# An Antibody Fv on a Bacterial WGR Domain

We began with an antibody Fv that sat across the strands and adjoining loops of its target, a bacterial WGR domain-containing protein. All the structures and outcomes we will discuss were predicted by a model, and none was measured.

Target: MLKRRFEFVSGKSYKFWEIAVSGCQVTVTFGRIGTDGQSQAKTFHNDDEAARHAAKQVAAKTKKGYAEVDCSEVATA

Starting design: VH: QVQLVQSGAEVKKPGASVKVSCKAFGFRFTNHFIHWVRQAPGQGLEWVGWIYQRYGITRYAQKFQGRVTMTRDTSISTAYMELSRLRSDDTAVYYCARLGPSPSIGLNSWGQGTMVTVSS VL: DIQMTQSPSSVSASVGDRVTIACQASQYISNSLNWYQQRPGKAPQLLIYKASTLQSGVPSRFSGSGSGTDFTLTINSLQPEDFATYYCQQSYSYVVTFGGGTKLEIK

Here is the predicted structure of the unmutated complex.
């Protein structure tokens, strides 16, 4: 399961949006940076449909000015 | 392994300022919040504020507004808390603590604490 | 700000006893409640998060319960190493507040 995090920072607006795809399920979590936010999940007929939906949502958020952030915890280079 | 190492004890006079550092090891500094929590001798825990490392955005407890400044230097993975116009009731141990990837995981790693003593 | 009220402020108990510590929030906080243990001279350590989930490495004799405004930490079969001060902390708001603490003393 691959979780991706996007953040929007403009003026005093500090929001996050996370998306995780697990098989045919897409889970979105969003809210104000520093809070747990709200989660919504949707199950699709197959993995390809879930992946296409996730890609569409990412494109929409990126168009609105959200930027992907690196959430990895790689300790050494 | 995750570790937070704080600067050493400080003795200050009323009216002075103090700046405490908190150096992070073993995790991606920019991905995390650092909280500052103090504890006066024999007293409970009191939240001072947090700083989100990626953007340097901060939130302070109301009683410290105007007297506290939290900053960081991402190039050396170090967070700072500066408290100005010190008075005797600011005498406390000051802790830095890392918030996990989500607020719901809580403060899962704490520095060793920095004693700040304010006396004439 | 969300005020957190802990009770009792102190308790004295024997090894093997069951101890219950209460924490009440001044407003609804869902299950966004964490518990910390602080041994004398040491930094606090996270015990429980999301009201009832044990942090890794925490013994199963610790448990948490509650939702909304009323929360409980329970220690079953108290051990000598459990004498410490315990704090609750809400994470519902990004303005953090702690309870006043409960000092647990072993008889």
């Amino acid at each position: 399961m691959l979780k991706r995090r996007f953040e929007f920072v403009s003026g005093k607006s500090y929001k996050f949006w996370e998306i995780a795809v697990s098989g045919c399920q897409v889970t979105v979590t969003f809210g104000r940076i520093g809070t747990d936010g709200q989660s919504q999940a949707k199950t699709f007929h197959n993995d390809d449909e879930a992946a296409r939906h996730a890609a569409k949502q990412v494109a929409a958020k990126t168009k609105k000015g959200y930027a992907e952030v690196d959430c990895s915890e790689v300790a050494t280079a | 392994q995750v570790q937070l190492v704080q600067s050493g004890a400080e003795v200050k006079k009323p009216g002075a300022s103090v700046k405490v550092s908190c150096k992070a090891f073993g995790f991606r500094f920019t991905n995390h919040f650092i909280h500052w929590v103090r504890q006066a001798p024999g007293q409970g825990l009191e939240w001072v504020g947090w700083i989100y490392q990626r953007y340097g955005i901060t939130r302070y407890a109301q009683k410290f507004q105007g007297r506290v400044t939290m900053t960081r230097d991402t190039s050396i993975s170090t967070a700072y808390m500066e408290l100005s116009r010190l008075r005797s009731d600011d005498t406390a141990v000051y802790y830095c603590a890392r918030l996990g990837p989500s607020p719901s995981i809580g403060l899962n790693s704490w520095g060793q604490g920095t004693m700040v003593t304010v006396s004439s | 700000d969300i005020q957190m009220t802990q009770s009792p402020s102190s308790v004295s108990a024997s090894v093997g006893d069951r101890v219950t510590i209460a924490c009440q929030a001044s407003q609804y906080i869902s299950n966004s409640l964490n518990w910390y243990q602080q041994r004398p001279g040491k930094a606090p350590q996270l015990l429980i998060y999301k009201a009832s989930t044990l942090q890794s490495g925490v013994p199963s004799r610790f448990s948490g319960s509650g939702s909304g405004t009323d929360f409980t930490l329970t220690i079953n079969s108290l051990q000598p190493e459990d004498f410490a001060t315990y704090y609750c902390q809400q994470s519902y708001s990004y303005v953090v507040t702690f309870g006043g603490g409960t000092k647990l003393e072993i008889k």

The prefixes H: and L: mark the binder's heavy and light chains, and residues without a prefix belong to the target. Numbering runs sequentially along each chain and follows no antibody scheme.

The heavy chain made most of the starting contacts. In CDR-H1, H:Arg28 formed a salt bridge with Asp70, while H:Asn31 and H:His32 hydrogen-bonded to the same target loop. In CDR-H2, H:Tyr52, H:Arg54 and H:Tyr55 converged on Glu7, and H:Ile57 rested against Tyr14. H:Phe33 covered Ile33 and Gly34, and nearby L:Tyr94 lay along Arg32, Gly34 and Thr35.

We compared each mutant with the baseline, meaning the best design up to that point.

## Around Glu7, Asp36 and the Asp70 loop

H:R54Y ranked far worse than the start. The arginine had formed a salt bridge with Glu7, touched Val69 and hydrogen-bonded to the Asp70 backbone, despite lying near the positive Arg5. The mutant could not be placed reliably, but a neutral ring was probably a poor substitute for a long cation that reached both partners.

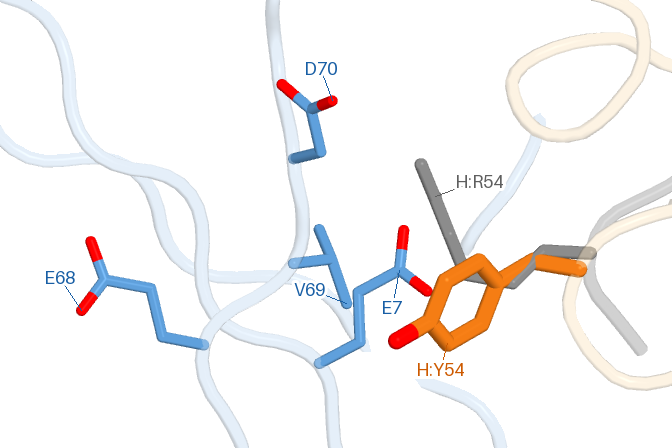
H:R54Y is shown with Glu7, Val69 and Asp70, with the old side chain in gray, the new one in orange and target residues in blue. Only one of the repeated predictions is pictured each time, with dashes for its possible hydrogen bonds; only those that persist from model to model count as bonds in the text.

With L:S32Y, in CDR-L1, predicted affinity was essentially unchanged. The serine had only grazed Asp36, and the tyrosine found no lasting partner. A few heavy-chain contacts appeared elsewhere, while L:Tyr94 lost its hydrogen bond to Arg32. The starting design remained the baseline.

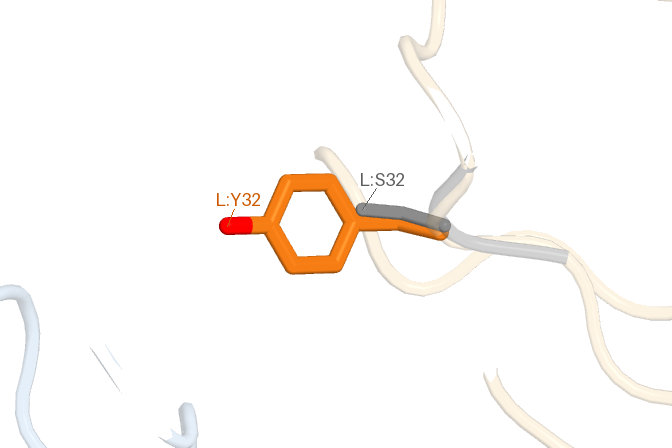
L:S32Y is shown with the old binder laid onto the new pose and no target residue near enough to draw.

H:Y52R underperformed in silico. The tyrosine had hydrogen-bonded to Glu7 and leaned against both Glu7 and Ile33. Arginine might seem a natural partner for a glutamate, yet no dependable pose emerged. Perhaps the ring's fit was missed, or another positive charge was unwelcome beside H:Arg54 and the target's Arg5.

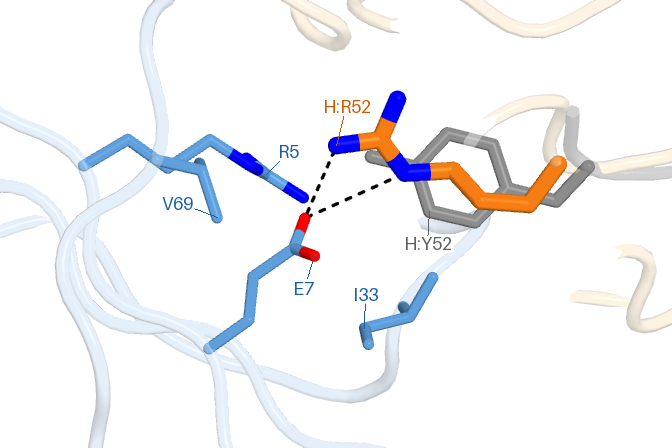
H:Y52R appears among Arg5, Glu7, Ile33 and Val69.

The double mutant H:R54T/H:Y55I was expected to be a weaker binder. Both original residues had engaged Glu7, and H:Tyr55 had also touched Val9. Threonine is short and uncharged, and an isoleucine side chain cannot hydrogen-bond, so Glu7 plausibly lost two partners. The pose was uncertain, and we could not divide the blame.

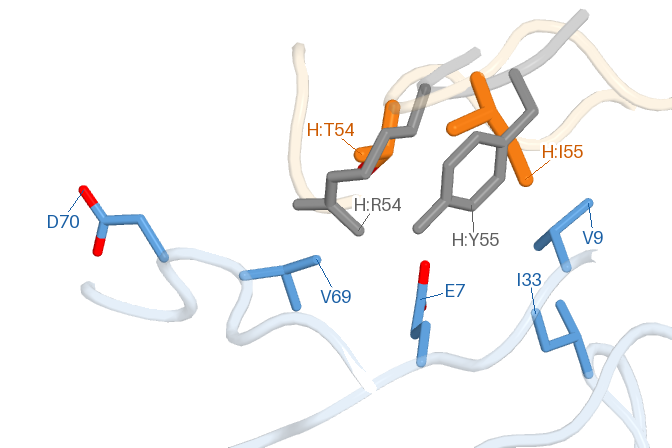
H:R54T/H:Y55I is drawn with Glu7, Val9, Ile33, Val69 and Asp70.

In CDR-H1, H:H32R decreased predicted affinity. The histidine had hydrogen-bonded to Glu73. Arginine could in principle have made a salt bridge there, but the model gave no trustworthy arrangement. One reading was that the compact ring suited the available space better than a long, flexible side chain.

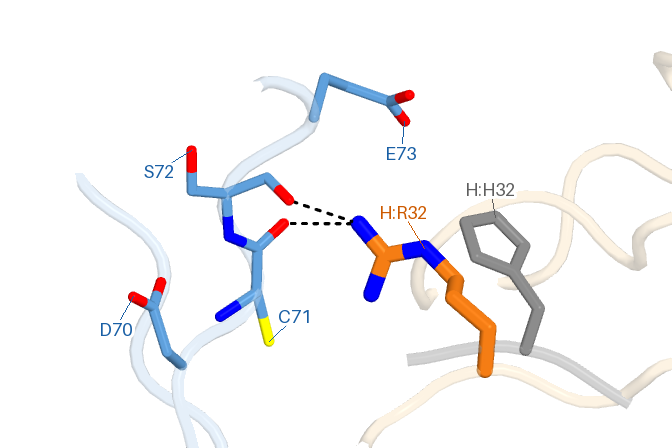
H:H32R is seen beside the target stretch from Asp70 to Glu73.

H:Y52N/H:R54P ranked far below the baseline. It removed the ring that had lain against Ile33 and the charge that had paired with Glu7, and the complex could not be modelled with confidence. Proline may also have distorted CDR-H2, although neither of these mutations was tested alone.

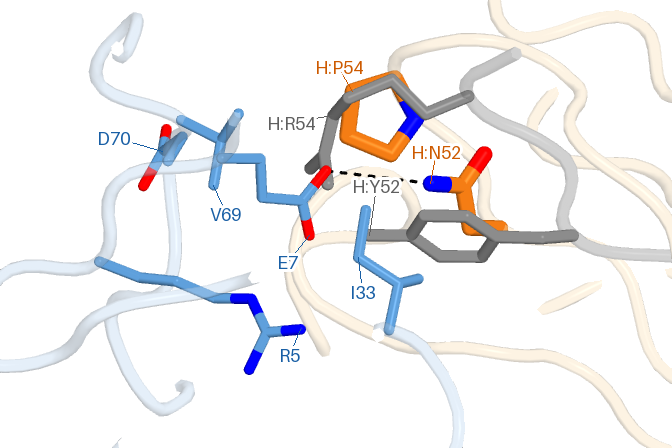
H:Y52N/H:R54P is shown with Arg5, Glu7, Ile33, Val69 and Asp70.

Next came H:N31R/H:P103N, which ranked worse. H:Arg31 still reached the Asp70 backbone and Cys71, but lacked the asparagine's hydrogen bonds to Glu73 and the Ser72 backbone. In CDR-H3, H:Asn103 met Gly34 and Thr35 and bonded to the latter's backbone, where proline had made no steady contact. The losses along the Asp70 loop may have outweighed that gain.

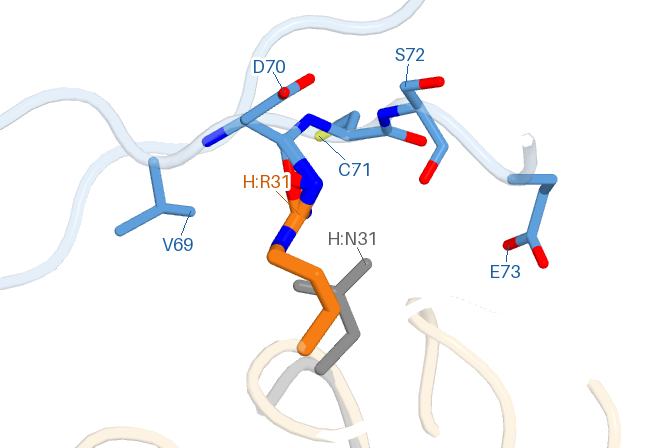
The H:N31R mutation is drawn against the target stretch from Val69 to Glu73.

## The Arg32 region and CDR-H3

L:Y94D, in CDR-L3, increased predicted affinity. The tyrosine's hydrogen bond to Arg32 gave way to a salt bridge, and contact with Gly34 survived while that with Thr35 did not. L:Ser32 also settled against Asp36. A complementary charge seemed to serve Arg32 better than a broad aromatic surface, and this mutant became the baseline.

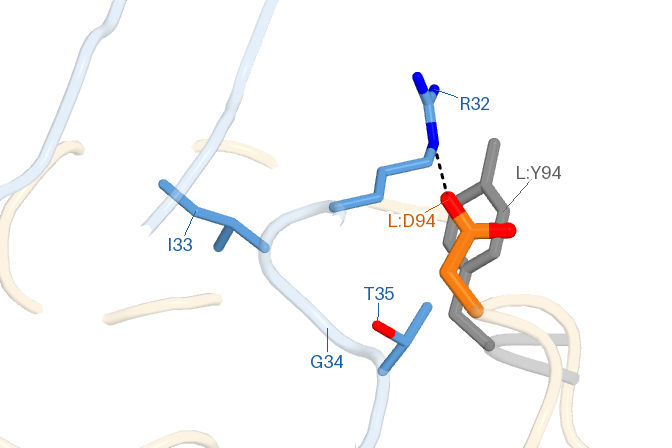
L:Y94D appears with Arg32, Ile33, Gly34 and Thr35.

On that background, H:R59A/H:S102Y underperformed in silico. Alanine removed a positive charge that had sat close to Arg32, which looked helpful on paper. But H:Tyr102 merely rested against Lys3, where serine had made a backbone hydrogen bond, and H:Arg28 lost its bond to the Val74 backbone. Either mutation could have been responsible.

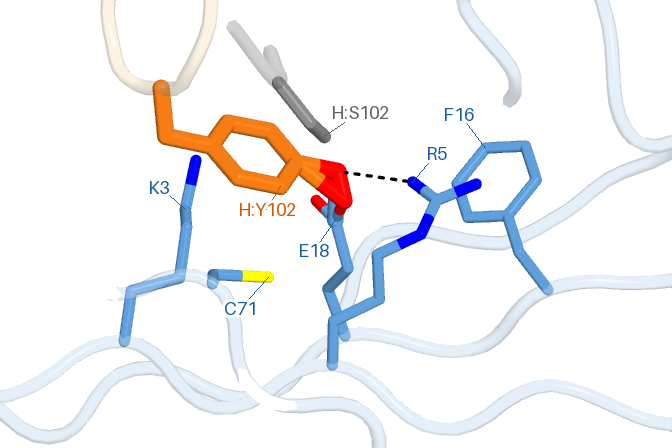
The H:S102Y mutation is shown with Lys3, Arg5, Phe16, Glu18 and Cys71.

H:L99P ranked about level with the baseline and was not kept. Neither leucine nor proline held a stable contact with the target. Elsewhere, H:Ile105 gained contacts with Thr35 and Asp36, L:Lys50 reached Asp36, and H:Asn31 let go of Cys71. Proline apparently adjusted CDR-H3 without any net benefit.

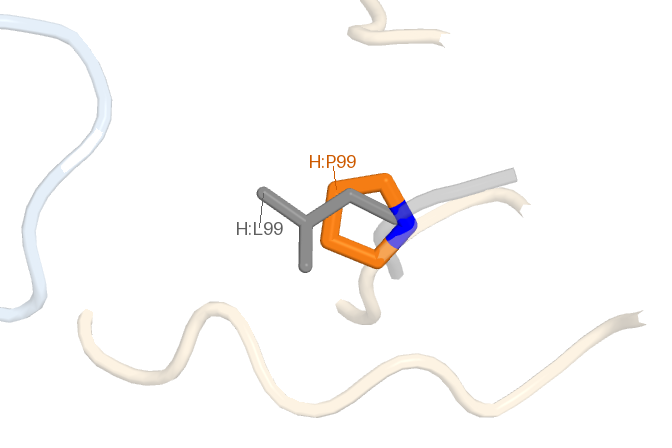
H:L99P is shown with no target residue close enough to be drawn.

## The Tyr14 strand, Asp36 and Glu73

H:Y55D outperformed the baseline in silico. Tyrosine had contacted Glu7 and Val9, whereas aspartate lay against Tyr14 and hydrogen-bonded to it. H:Asn31 gained contacts with Asp70, and H:Arg98 formed a salt bridge with Glu73, though H:Arg28 lost a backbone bond there. A carboxylate is a good acceptor for a tyrosine hydroxyl, and Glu7 could perhaps spare a third partner. We carried this mutation forward alongside L:Y94D.

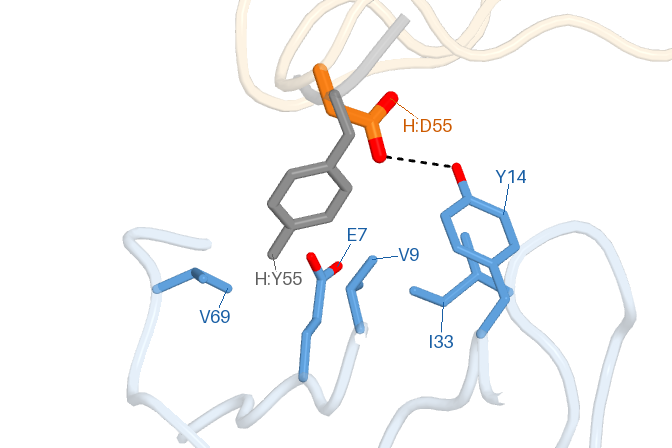
H:Y55D is drawn with Glu7, Val9, Tyr14, Ile33 and Val69.

L:S32Y then returned, and this time it was expected to be a far weaker binder. In this baseline, L:Ser32 sat against Asp36 and hydrogen-bonded to it. With tyrosine, no convincing pose was found. The bulky ring had been tolerated when this position hardly met the target, so the closer fit had probably left no room for it.

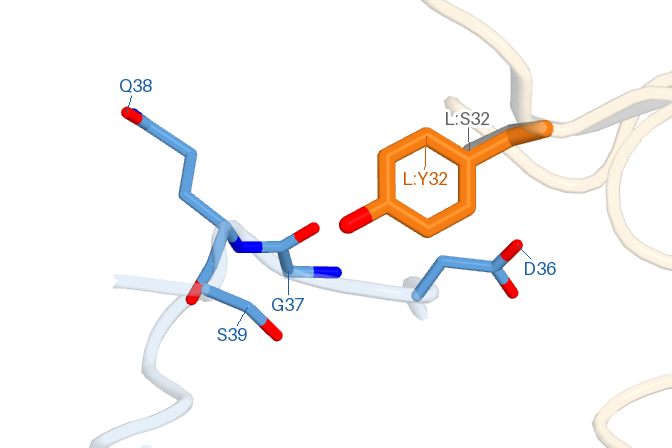
L:S32Y is shown near Asp36, Gly37, Gln38 and Ser39, with the mutant laid onto the earlier design's pose.

Predicted affinity decreased sharply with H:R98M, at the base of CDR-H3. The salt bridge to Glu73 vanished, and methionine made no lasting target contact. H:Ser102, H:Ser104 and H:Ile105 met Glu73 instead, while H:Asn31 lost hydrogen bonds to Asp70 and Ser72. The cost may have reflected both the missing charge and this wider rearrangement.

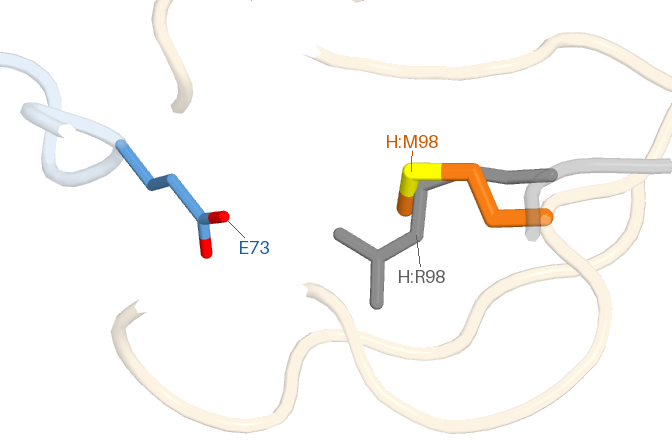
H:R98M is seen with the target's Glu73.

## The Lys3 strand and Arg32

H:S102P ranked much worse. Serine had only brushed Lys3 in this baseline, and proline lay against Glu18. H:Asn31 changed its hold on Asp70, and H:Asp55 came near the similarly charged Glu7. Proline restricts the backbone and lacks an amide hydrogen, so it may have forced an awkward loop shape. The local contacts alone did not explain so large a drop.

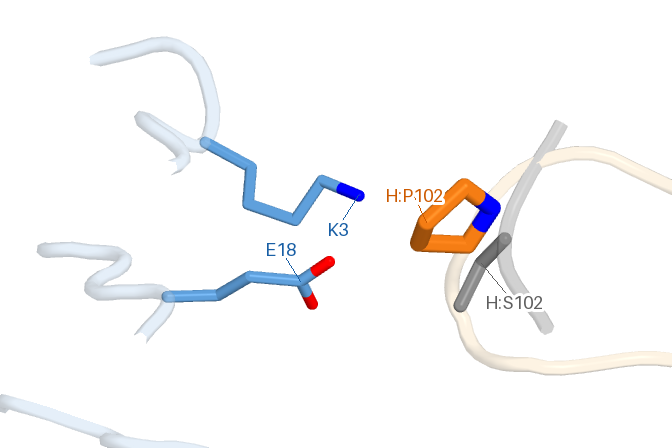
H:S102P appears with Lys3 and Glu18.

The reversion L:D94Y underperformed in silico by a wide margin. It removed the aspartate that had paired with Arg32 and touched Gly34, and the model could no longer place the binder reliably. Both directions of this swap therefore supported the inference that Arg32 favored an acidic partner.

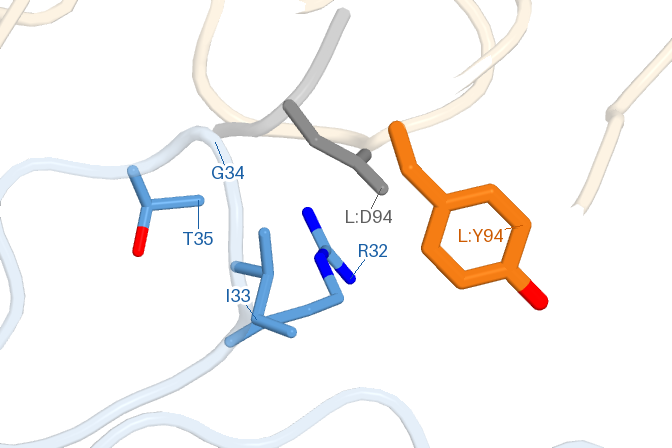
L:D94Y is drawn beside Arg32, Ile33, Gly34 and Thr35.

H:L99P/H:S102L was expected to be a stronger binder and became the baseline. H:Leu102 made a backbone hydrogen bond to Lys3 and lay against Arg5, whose long aliphatic stem can suit a leucine. H:Pro99 stayed off the target, while H:Pro103 reached Glu18. H:L99P alone had been neutral on an earlier baseline, which pointed toward H:Leu102 or the combination without settling which.

H:Asn31 lost some contacts with Asp70, and the salt bridge from H:Arg98 to Glu73 disappeared. That bridge was therefore probably not the whole explanation for H:R98M.

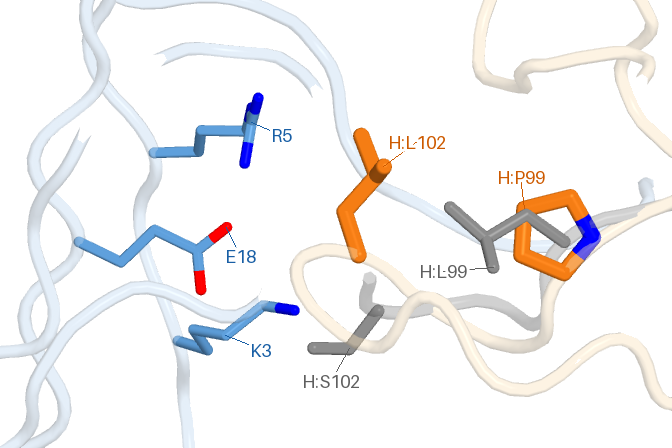
H:L99P/H:S102L is shown with Lys3, Arg5 and Glu18.

## The whole interface

This last baseline was the best design of the series. It carried H:Y55D/H:L99P/H:S102L/L:Y94D, ranked far better than the start and had a confidently predicted interface.

Final design: VH: QVQLVQSGAEVKKPGASVKVSCKAFGFRFTNHFIHWVRQAPGQGLEWVGWIYQRDGITRYAQKFQGRVTMTRDTSISTAYMELSRLRSDDTAVYYCARPGPLPSIGLNSWGQGTMVTVSS VL: DIQMTQSPSSVSASVGDRVTIACQASQYISNSLNWYQQRPGKAPQLLIYKASTLQSGVPSRFSGSGSGTDFTLTINSLQPEDFATYYCQQSYSDVVTFGGGTKLEIK

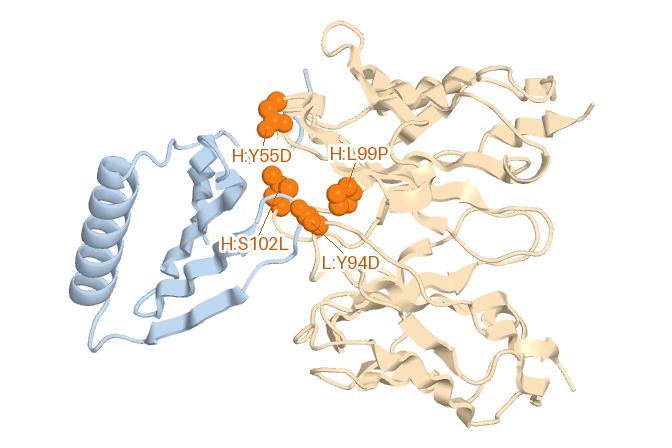
The final complex is shown with the target in pale blue, the binder in pale orange and the side chains that differ from the start as orange spheres.

So what did this target want from a binder? The predictions favored well-placed opposite charges: H:Arg54 against Glu7, H:Arg28 against Asp70 and L:Asp94 against Arg32. Around those pairs they favored compact hydrogen-bonding side chains, with H:Asn31 on the Asp70 loop, H:Asp55 at Tyr14, and L:Ser32 and L:Ser91 at Asp36.

Packing came from the aromatic H:Phe33, H:Trp50 and H:Tyr52 over Ile33 and Gly34, and from H:Ile57 on Tyr14. CDR-H3 added nonpolar surfaces, with H:Leu102 on Arg5, H:Pro103 on Phe16 and Glu18, and H:Ile105 along Gly34 to Asp36. Several of these positions were never varied, so their roles rested on the modelled contacts alone.

The predictions argued against replacing H:Arg54 or H:Arg98, against arginine in place of H:His32 or H:Tyr52, and against proline at heavy-chain position 102. On the light chain, they favored keeping an acid opposite Arg32 and, once the fit was close, a small polar side chain rather than a bulky ring opposite Asp36.